Designing a nanobody against a Colwelliaceae DUF3718 protein

The target is a DUF3718 domain-containing protein from Colwelliaceae. The site is mostly helical, with a hydrophobic patch alongside charged and polar residues.

Target sequence: MNTFKLFTTTAMTCSVLSIVSFSSYAMDKHIETALIDVCKSTLTNNVTKYQKTADSYNLRNKIVAMKVMCNGEDIITFAQKYGANKTAARLEGSISGKVNIIDVAAIEKINVNFQL

Starting nanobody: EVQLVESGGGVVQPGGSLRLSCAASGFTVDTAALYWYRQAAGIERELIAYISGLDTIDYVDSVKGRFTISRDNSENTMYLQMNSLRAEDTGLYYCARVGLRFEGGTLKNLPDSHWGQGTLVTVSS

Modelled complex:
Amino acid sequence: MNTFKLFTTTAMTCSVLSIVSFSSYAMDKHIETALIDVCKSTLTNNVTKYQKTADSYNLRNKIVAMKVMCNGEDIITFAQKYGANKTAARLEGSISGKVNIIDVAAIEKINVNFQL
Amino acid sequence: EVQLVESGGGVVQPGGSLRLSCAASGFTVDTAALYWYRQAAGIERELIAYISGLDTIDYVDSVKGRFTISRDNSENTMYLQMNSLRAEDTGLYYCARVGLRFEGGTLKNLPDSHWGQGTLVTVSS
């Protein structure tokens, strides 16, 4: 862990205000760790464990399904690839209804890479 | 309502030990990601330790090898065991839960706004 901590945690402010210490050249470590946790939680194929993990980060299933990529693959495909069909189905269900085209087009996907 | 209550601080001599507790209510620590922060006088809070919901653990270099973070799901509590305490470890210690949200199309780390009073650790010779 590095000494960068002051600007990522103690300011209790949006990272955008830290223009002086512009760290946008690397993803916020806490965001990266959270998304890795969410990716890994899908592989448990335990819907309750996945849901608790996403909820603990205040991430809605629709957002996770639409924005999160794990090792270069969208999280639903990632979960299916490793046989986690229950958690993949939970995520598919979050977007199977009406999806606002503007929401999809305006949302940048966020990829995290990690070792299994 | 989500709440985190810190306890276990005190006055110790250099080289001493303390164990801090972070008791959670309103959620289970089982799969939650939790932080320990400290704040010395006149300095902004700094992150010192992290435990993810999948038990990935990390520390800042200044405490690595001396501090140990852990979680007890049966007590719904996170701990920070602090050994080999130094004068520079003096400060208020806080725990926090990680919170993420989208603002303006950008994912941001917005920890819970329910900072408690913290627990004071004083290391003095």

Every verdict on binding here is computed from structures that are themselves predicted, and nothing is measured.

In the starting model, the binder's CDR3 sets Leu100, Phe102 and Leu107 against target residues including Ile31, Ala34, Leu35, Leu59, Ile63 and Ile110, while CDR2 faces target Thr33, Asp37 and Lys49. Each mutant is built from and compared with the incumbent, meaning the best design so far.

1. The binder mutations are p.Thr56Ile/p.Asp58Asn/p.Lys108Arg. In CDR2, Thr56 has no lasting partner and Asp58 forms a salt bridge with target Lys29; in CDR3, Lys108 grazes target Ile31. The combination is predicted to be harmful and is dropped. The mutant cannot be placed reliably on the target. Losing the salt bridge might matter, but the three effects cannot be separated.

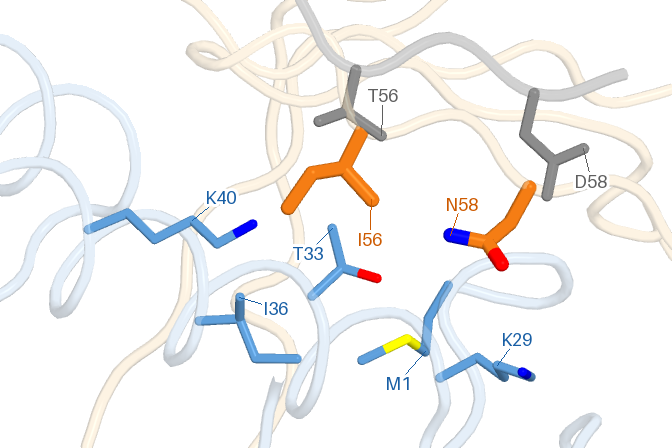
Binder p.Thr56Ile/p.Asp58Asn near target Lys29, Thr33, Ile36 and Lys40, with old side chains gray, new ones orange and target residues blue. The close-ups each come from a single predicted structure, whose polar contacts are dashed; the discussion ignores those that don't recur across predictions.

2. This mutant carries p.Thr28Glu/p.Ala33Val/p.Leu100Thr. In CDR1, Thr28 makes no consistent contact and Ala33 rests on target Tyr57. CDR3's Leu100 lies against target Ala34, Tyr57 and Leu59, and its backbone hydrogen-bonds to target Tyr57 and Asn58. Predicted to be harmful, the set is discarded. No dependable binding geometry emerges. Putting a short, polar threonine on the hydrophobic patch is a plausible cause, though it is not tested alone.

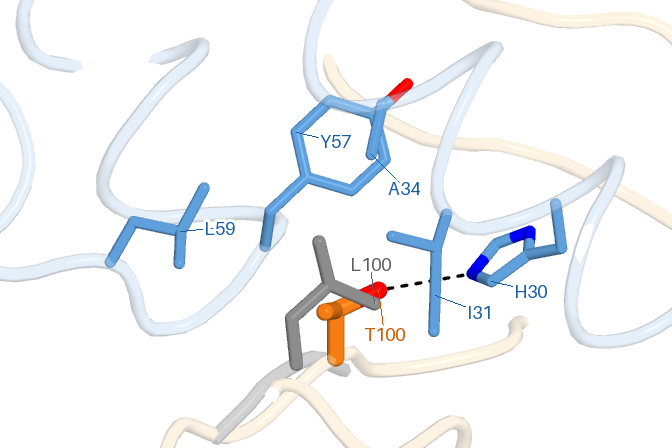
Binder p.Leu100Thr among target His30, Ile31, Ala34, Tyr57 and Leu59.

3. In CDR3, p.Asn109Pro replaces a residue that hydrogen-bonds to target His30. It is predicted to be harmless, with no gain, so the incumbent stays. Proline nestles against target Met27, His30 and Ile31. As the binder shifts, its Tyr35 gains a hydrogen bond to target Thr33 and its Tyr50 loses one to target Tyr57. The gains and losses seem to cancel.

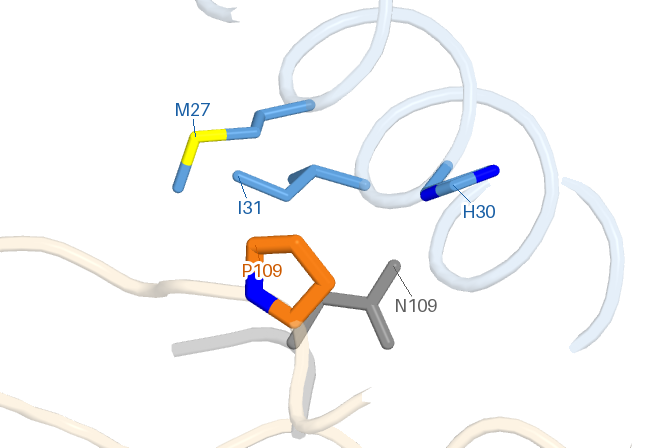
Binder p.Asn109Pro with target Met27, His30 and Ile31, the old binder superimposed on the new pose.

4. With p.Val98Trp, an indole replaces a CDR3 valine that only brushes target Ser56 and Tyr57. The mutation is predicted to be harmful, and valine is retained. There is no trustworthy complex to inspect, but tryptophan may be too bulky for the base of this loop.

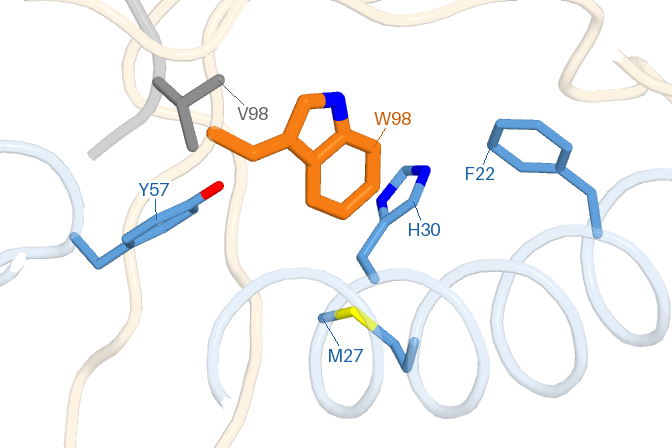
Binder p.Val98Trp beside target Phe22, Met27, His30 and Tyr57.

5. The mutation p.Gly53Tyr adds a ring at a CDR2 position with no regular target contact. The predicted effect is neutral, and it is not adopted. Tyrosine leans on target Lys52, Thr53 and Ser56. The binder moves, gaining a backbone hydrogen bond between its Ala33 and target Ser56 but losing the bond from its Ser52 to target Asp37, which may offset the added surface.

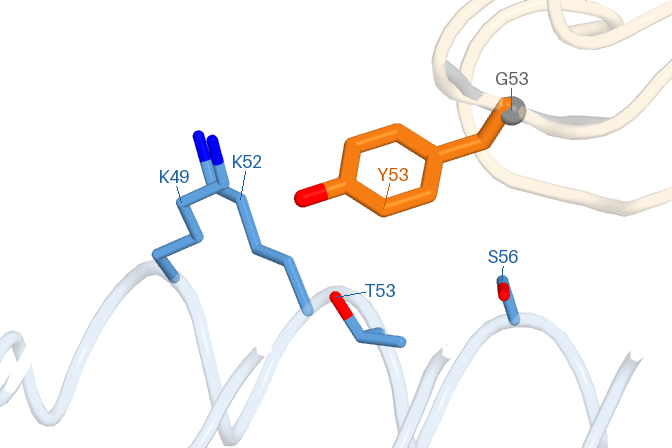
Binder p.Gly53Tyr with target Lys49, Lys52, Thr53 and Ser56, the old binder superimposed on the new pose.

6. Next is p.Ala32Lys/p.Gly53Glu/p.Asp112Trp. Ala32 in CDR1 skims target Ser56, while Gly53 in CDR2 and Asp112 in CDR3 have no settled partners. Together these are predicted to be harmful, and none is kept. The mutant's placement is too uncertain for contacts to explain why, and each mutation alters both size and charge.

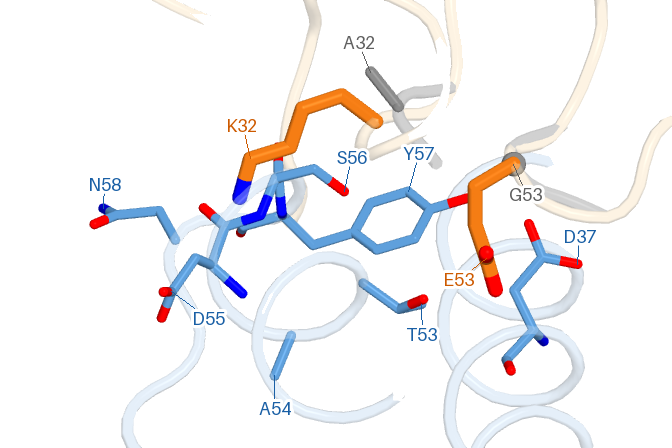
Binder p.Ala32Lys/p.Gly53Glu near target Asp37 and Thr53 through Asn58, the mutant superimposed on the earlier design's pose.

7. At the start of CDR3, p.Arg97Lys exchanges one positive residue for another, where arginine has no stable hold on the target. The swap is predicted to be harmless but no better, so arginine stays. In a shifted pose, lysine hydrogen-bonds to the backbone of target Ser56, and binder Asp112 to target Asn58. Such bonds may yield little because they replace bonds to water.

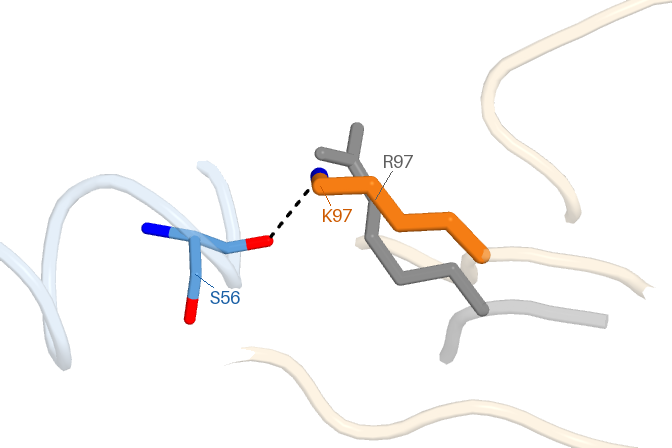
Binder p.Arg97Lys beside target Ser56.

8. The mutation p.Glu103Trp puts a large aromatic in place of a CDR3 glutamate that does not consistently reach the target. It is predicted to be harmful and is left behind. With no reliable docking, the cause is unclear; the loop may prefer a polar residue here.

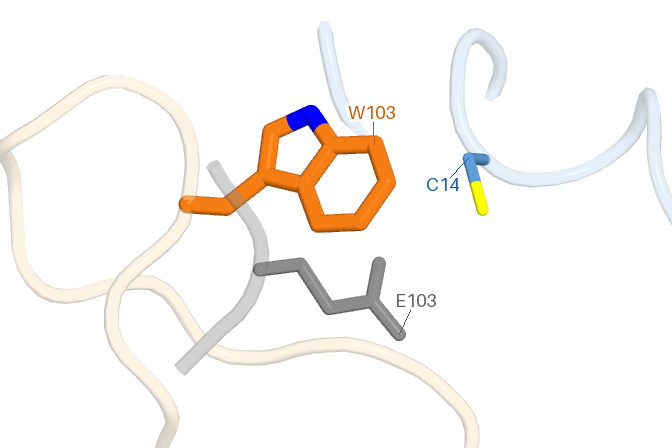
Binder p.Glu103Trp with target Cys14.

9. This mutant combines p.Thr31Ser/p.Asp58Asn/p.Asn109Pro. CDR1's Thr31 touches target Lys52, Asp58 pairs with target Lys29, and Asn109 hydrogen-bonds to target His30. The trio is predicted to be helpful and becomes the incumbent. Ser31 still touches target Lys52, binder Asn58 has no steady partner, and Pro109 sits against target His30. The pose shifts, and target Tyr57 loses its bond to binder Tyr50 and its packing with binder Leu100. These contacts do not explain the gain. Proline alone is neutral and no single mutation can take credit, but the salt bridge appears dispensable here.

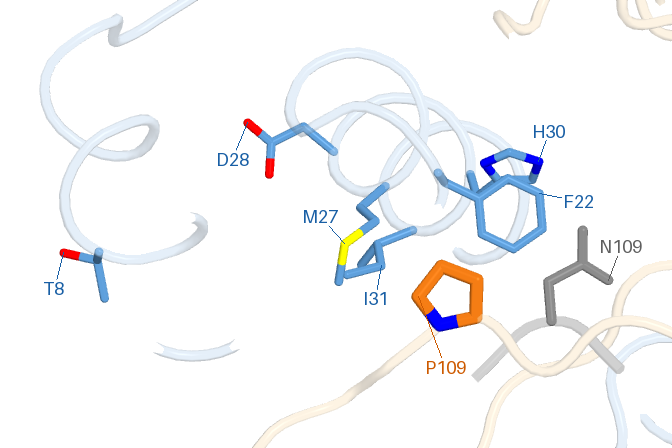
Binder p.Asn109Pro near target Met27, Asp28, His30 and Ile31.

10. In CDR3, p.Phe102Trp enlarges a ring that now lies on target Ile63, Ile107 and Ile110. The change is predicted to be harmless, without advantage, and phenylalanine remains. Tryptophan keeps target Ile63 and Ile110 and trades Ile107 for Lys67, suggesting that either aromatic covers this patch adequately.

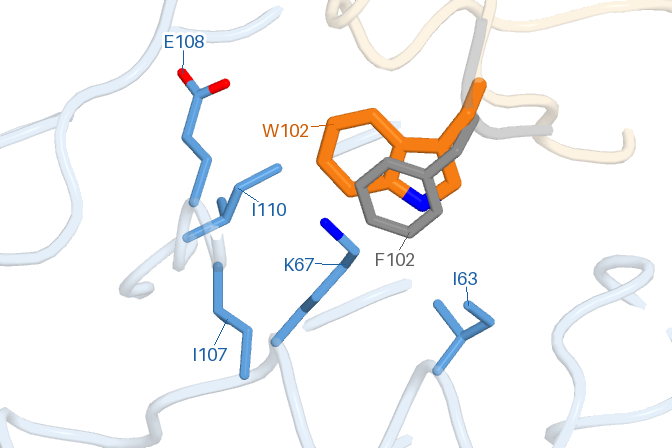
Binder p.Phe102Trp with target Ile63, Lys67, Ile107 and Ile110.

11. With p.Gly99Gln, a side chain is added to a CDR3 glycine in faint contact with target Ser56 and Tyr57. This is predicted to be helpful and is carried forward. Glutamine lies against target Tyr57 and Asn58, although binder Phe102 loses target Ile110. The side chain may fill a gap at a polar edge, and replacing glycine may also steady the loop.

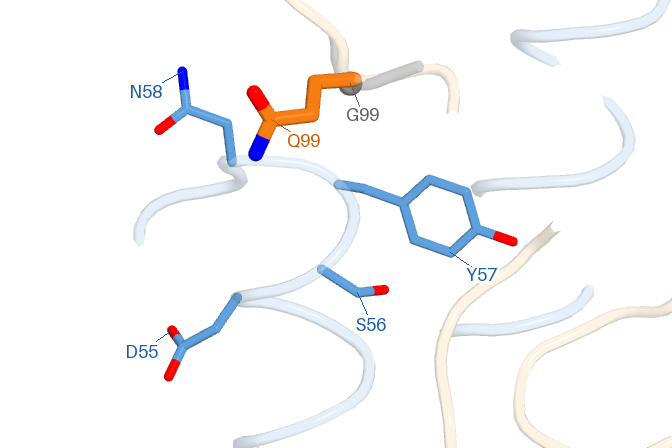
Binder p.Gly99Gln alongside target Asp55, Ser56, Tyr57 and Asn58.

12. In CDR2, p.Leu54Gly removes a side chain that touches target Lys40, Ser41 and Lys49. Predicted to be helpful, it joins the incumbent. The glycine backbone hydrogen-bonds to target Lys49 and the binder resettles. Its Ala33 meets target Ser56, and its Tyr35 touches target Thr33 and bonds to target Tyr57. Meanwhile binder Ser31 leaves target Lys52, and Gln99 leaves target Tyr57. Leucine probably suits these polar surroundings poorly, and removing it may allow a better fit nearby.

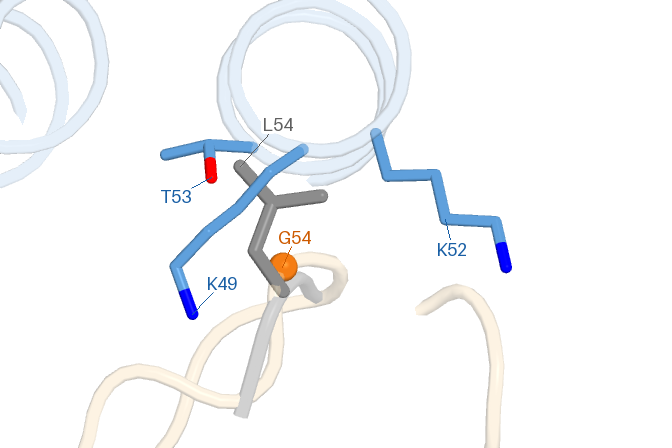
Binder p.Leu54Gly with target Lys49, Lys52 and Thr53, the old binder superimposed on the new pose.

13. The mutation p.Gln99Asn shortens the CDR3 side chain resting on target Asn58. It is predicted to be harmless but brings no improvement, so glutamine stays. Asparagine only skims target Ser56, Tyr57 and Asn58, while binder Leu100 loses target Ala34 and Pro109 loses target Asp28. Glutamine's exact reach therefore seems inessential, and simply having a side chain may matter more.

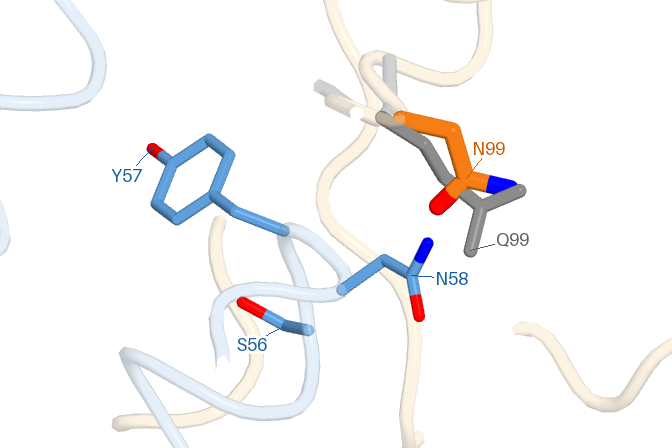
Binder p.Gln99Asn beside target Ser56, Tyr57 and Asn58.

14. In CDR2, p.Ser52Arg replaces a serine that hydrogen-bonds to target Asp37 and touches target Tyr57. The mutation is predicted to be severely harmful and is rejected. Yet arginine contacts target Asp37, Thr53 and Tyr57, with a salt bridge to the first and a hydrogen bond to the second; elsewhere, binder Pro109 loses target Asp28. The contacts do not account for so large a drop. Crowding, or the cost of stripping water from a bulky charged group, may outweigh the ion pair.

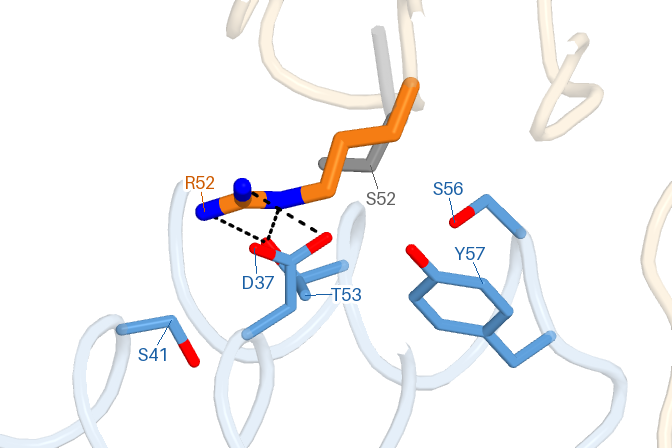
Binder p.Ser52Arg among target Asp37, Ser41, Thr53, Ser56 and Tyr57.

15. With p.Val98Ile, one carbon is added to the CDR3 valine that now contacts target His30 and Tyr57. This is predicted to be harmful, and the incumbent stands. Isoleucine keeps only target His30, and binder Tyr35 loses its packing against target Thr33 and Tyr57 and its hydrogen bond to the latter. Together with the tryptophan result, this suggests there is little room beyond valine.

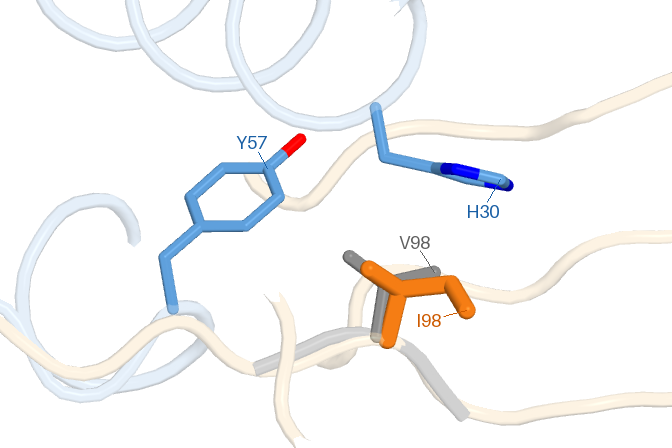
Binder p.Val98Ile with target His30 and Tyr57.

16. Here p.Thr56Ile comes alone, at a CDR2 threonine that now touches target Asp37. It is predicted to be helpful and is kept. Isoleucine spans target Asp37 and Ser41. Binder Ser52 moves its hydrogen bond from target Asp37 to Thr53, which it also lies against, and binder Asn58 takes up bonding to Asp37. Broader packing and the rearranged bonds probably both contribute. The same mutation is part of harmful mutant 1, so a verdict on a group need not hold for one member in another background.

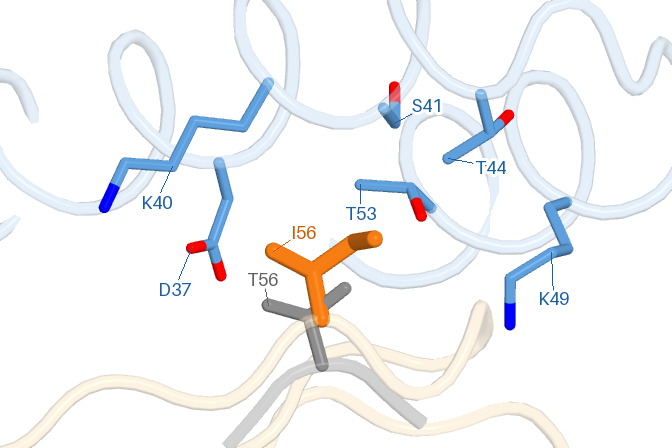
Binder p.Thr56Ile near target Asp37, Lys40, Ser41, Thr44, Lys49 and Thr53.

The best design overall is mutant 16, carrying p.Thr31Ser/p.Leu54Gly/p.Thr56Ile/p.Asp58Asn/p.Gly99Gln/p.Asn109Pro. It is predicted to bind far better than the start, with a confidently modelled interface.

Final nanobody: EVQLVESGGGVVQPGGSLRLSCAASGFTVDSAALYWYRQAAGIERELIAYISGGDIINYVDSVKGRFTISRDNSENTMYLQMNSLRAEDTGLYYCARVQLRFEGGTLKPLPDSHWGQGTLVTVSS

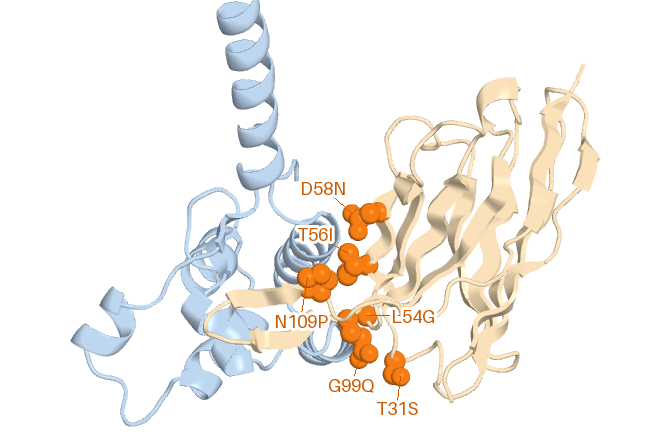
The whole final complex, with the target pale blue, the binder pale orange and side chains that differ from the start as orange spheres.

For this target, the predictions favor a hydrophobic CDR3 face. Binder Leu100 and Leu107 cover target Ile31, Ala34, Leu35, Leu59 and Ile110, with the Leu100 backbone bonded to target Tyr57 and Asn58. Phenylalanine or tryptophan at binder position 102 meets target Ile63 and Lys67, and binder Pro109 sits by target Asp28 and Ile31. At the loop's base, valine is preferred at 98, and glutamine or asparagine serves at 99. Nearby, binder Tyr35 and Tyr37 supply rings and hydrogen bonds to target His30, Thr33 and Tyr57.

On the polar side, the models favor a compact CDR2: serine at 52, glycine at 54, isoleucine at 56, and an asparagine at 58 that bonds to target Asp37 and Lys40. They argue against arginine at binder position 52, extra bulk at 98 and tryptophan at 103. They also caution against chasing new hydrogen bonds or salt bridges for their own sake, since these can appear with no predicted gain or even with a large loss.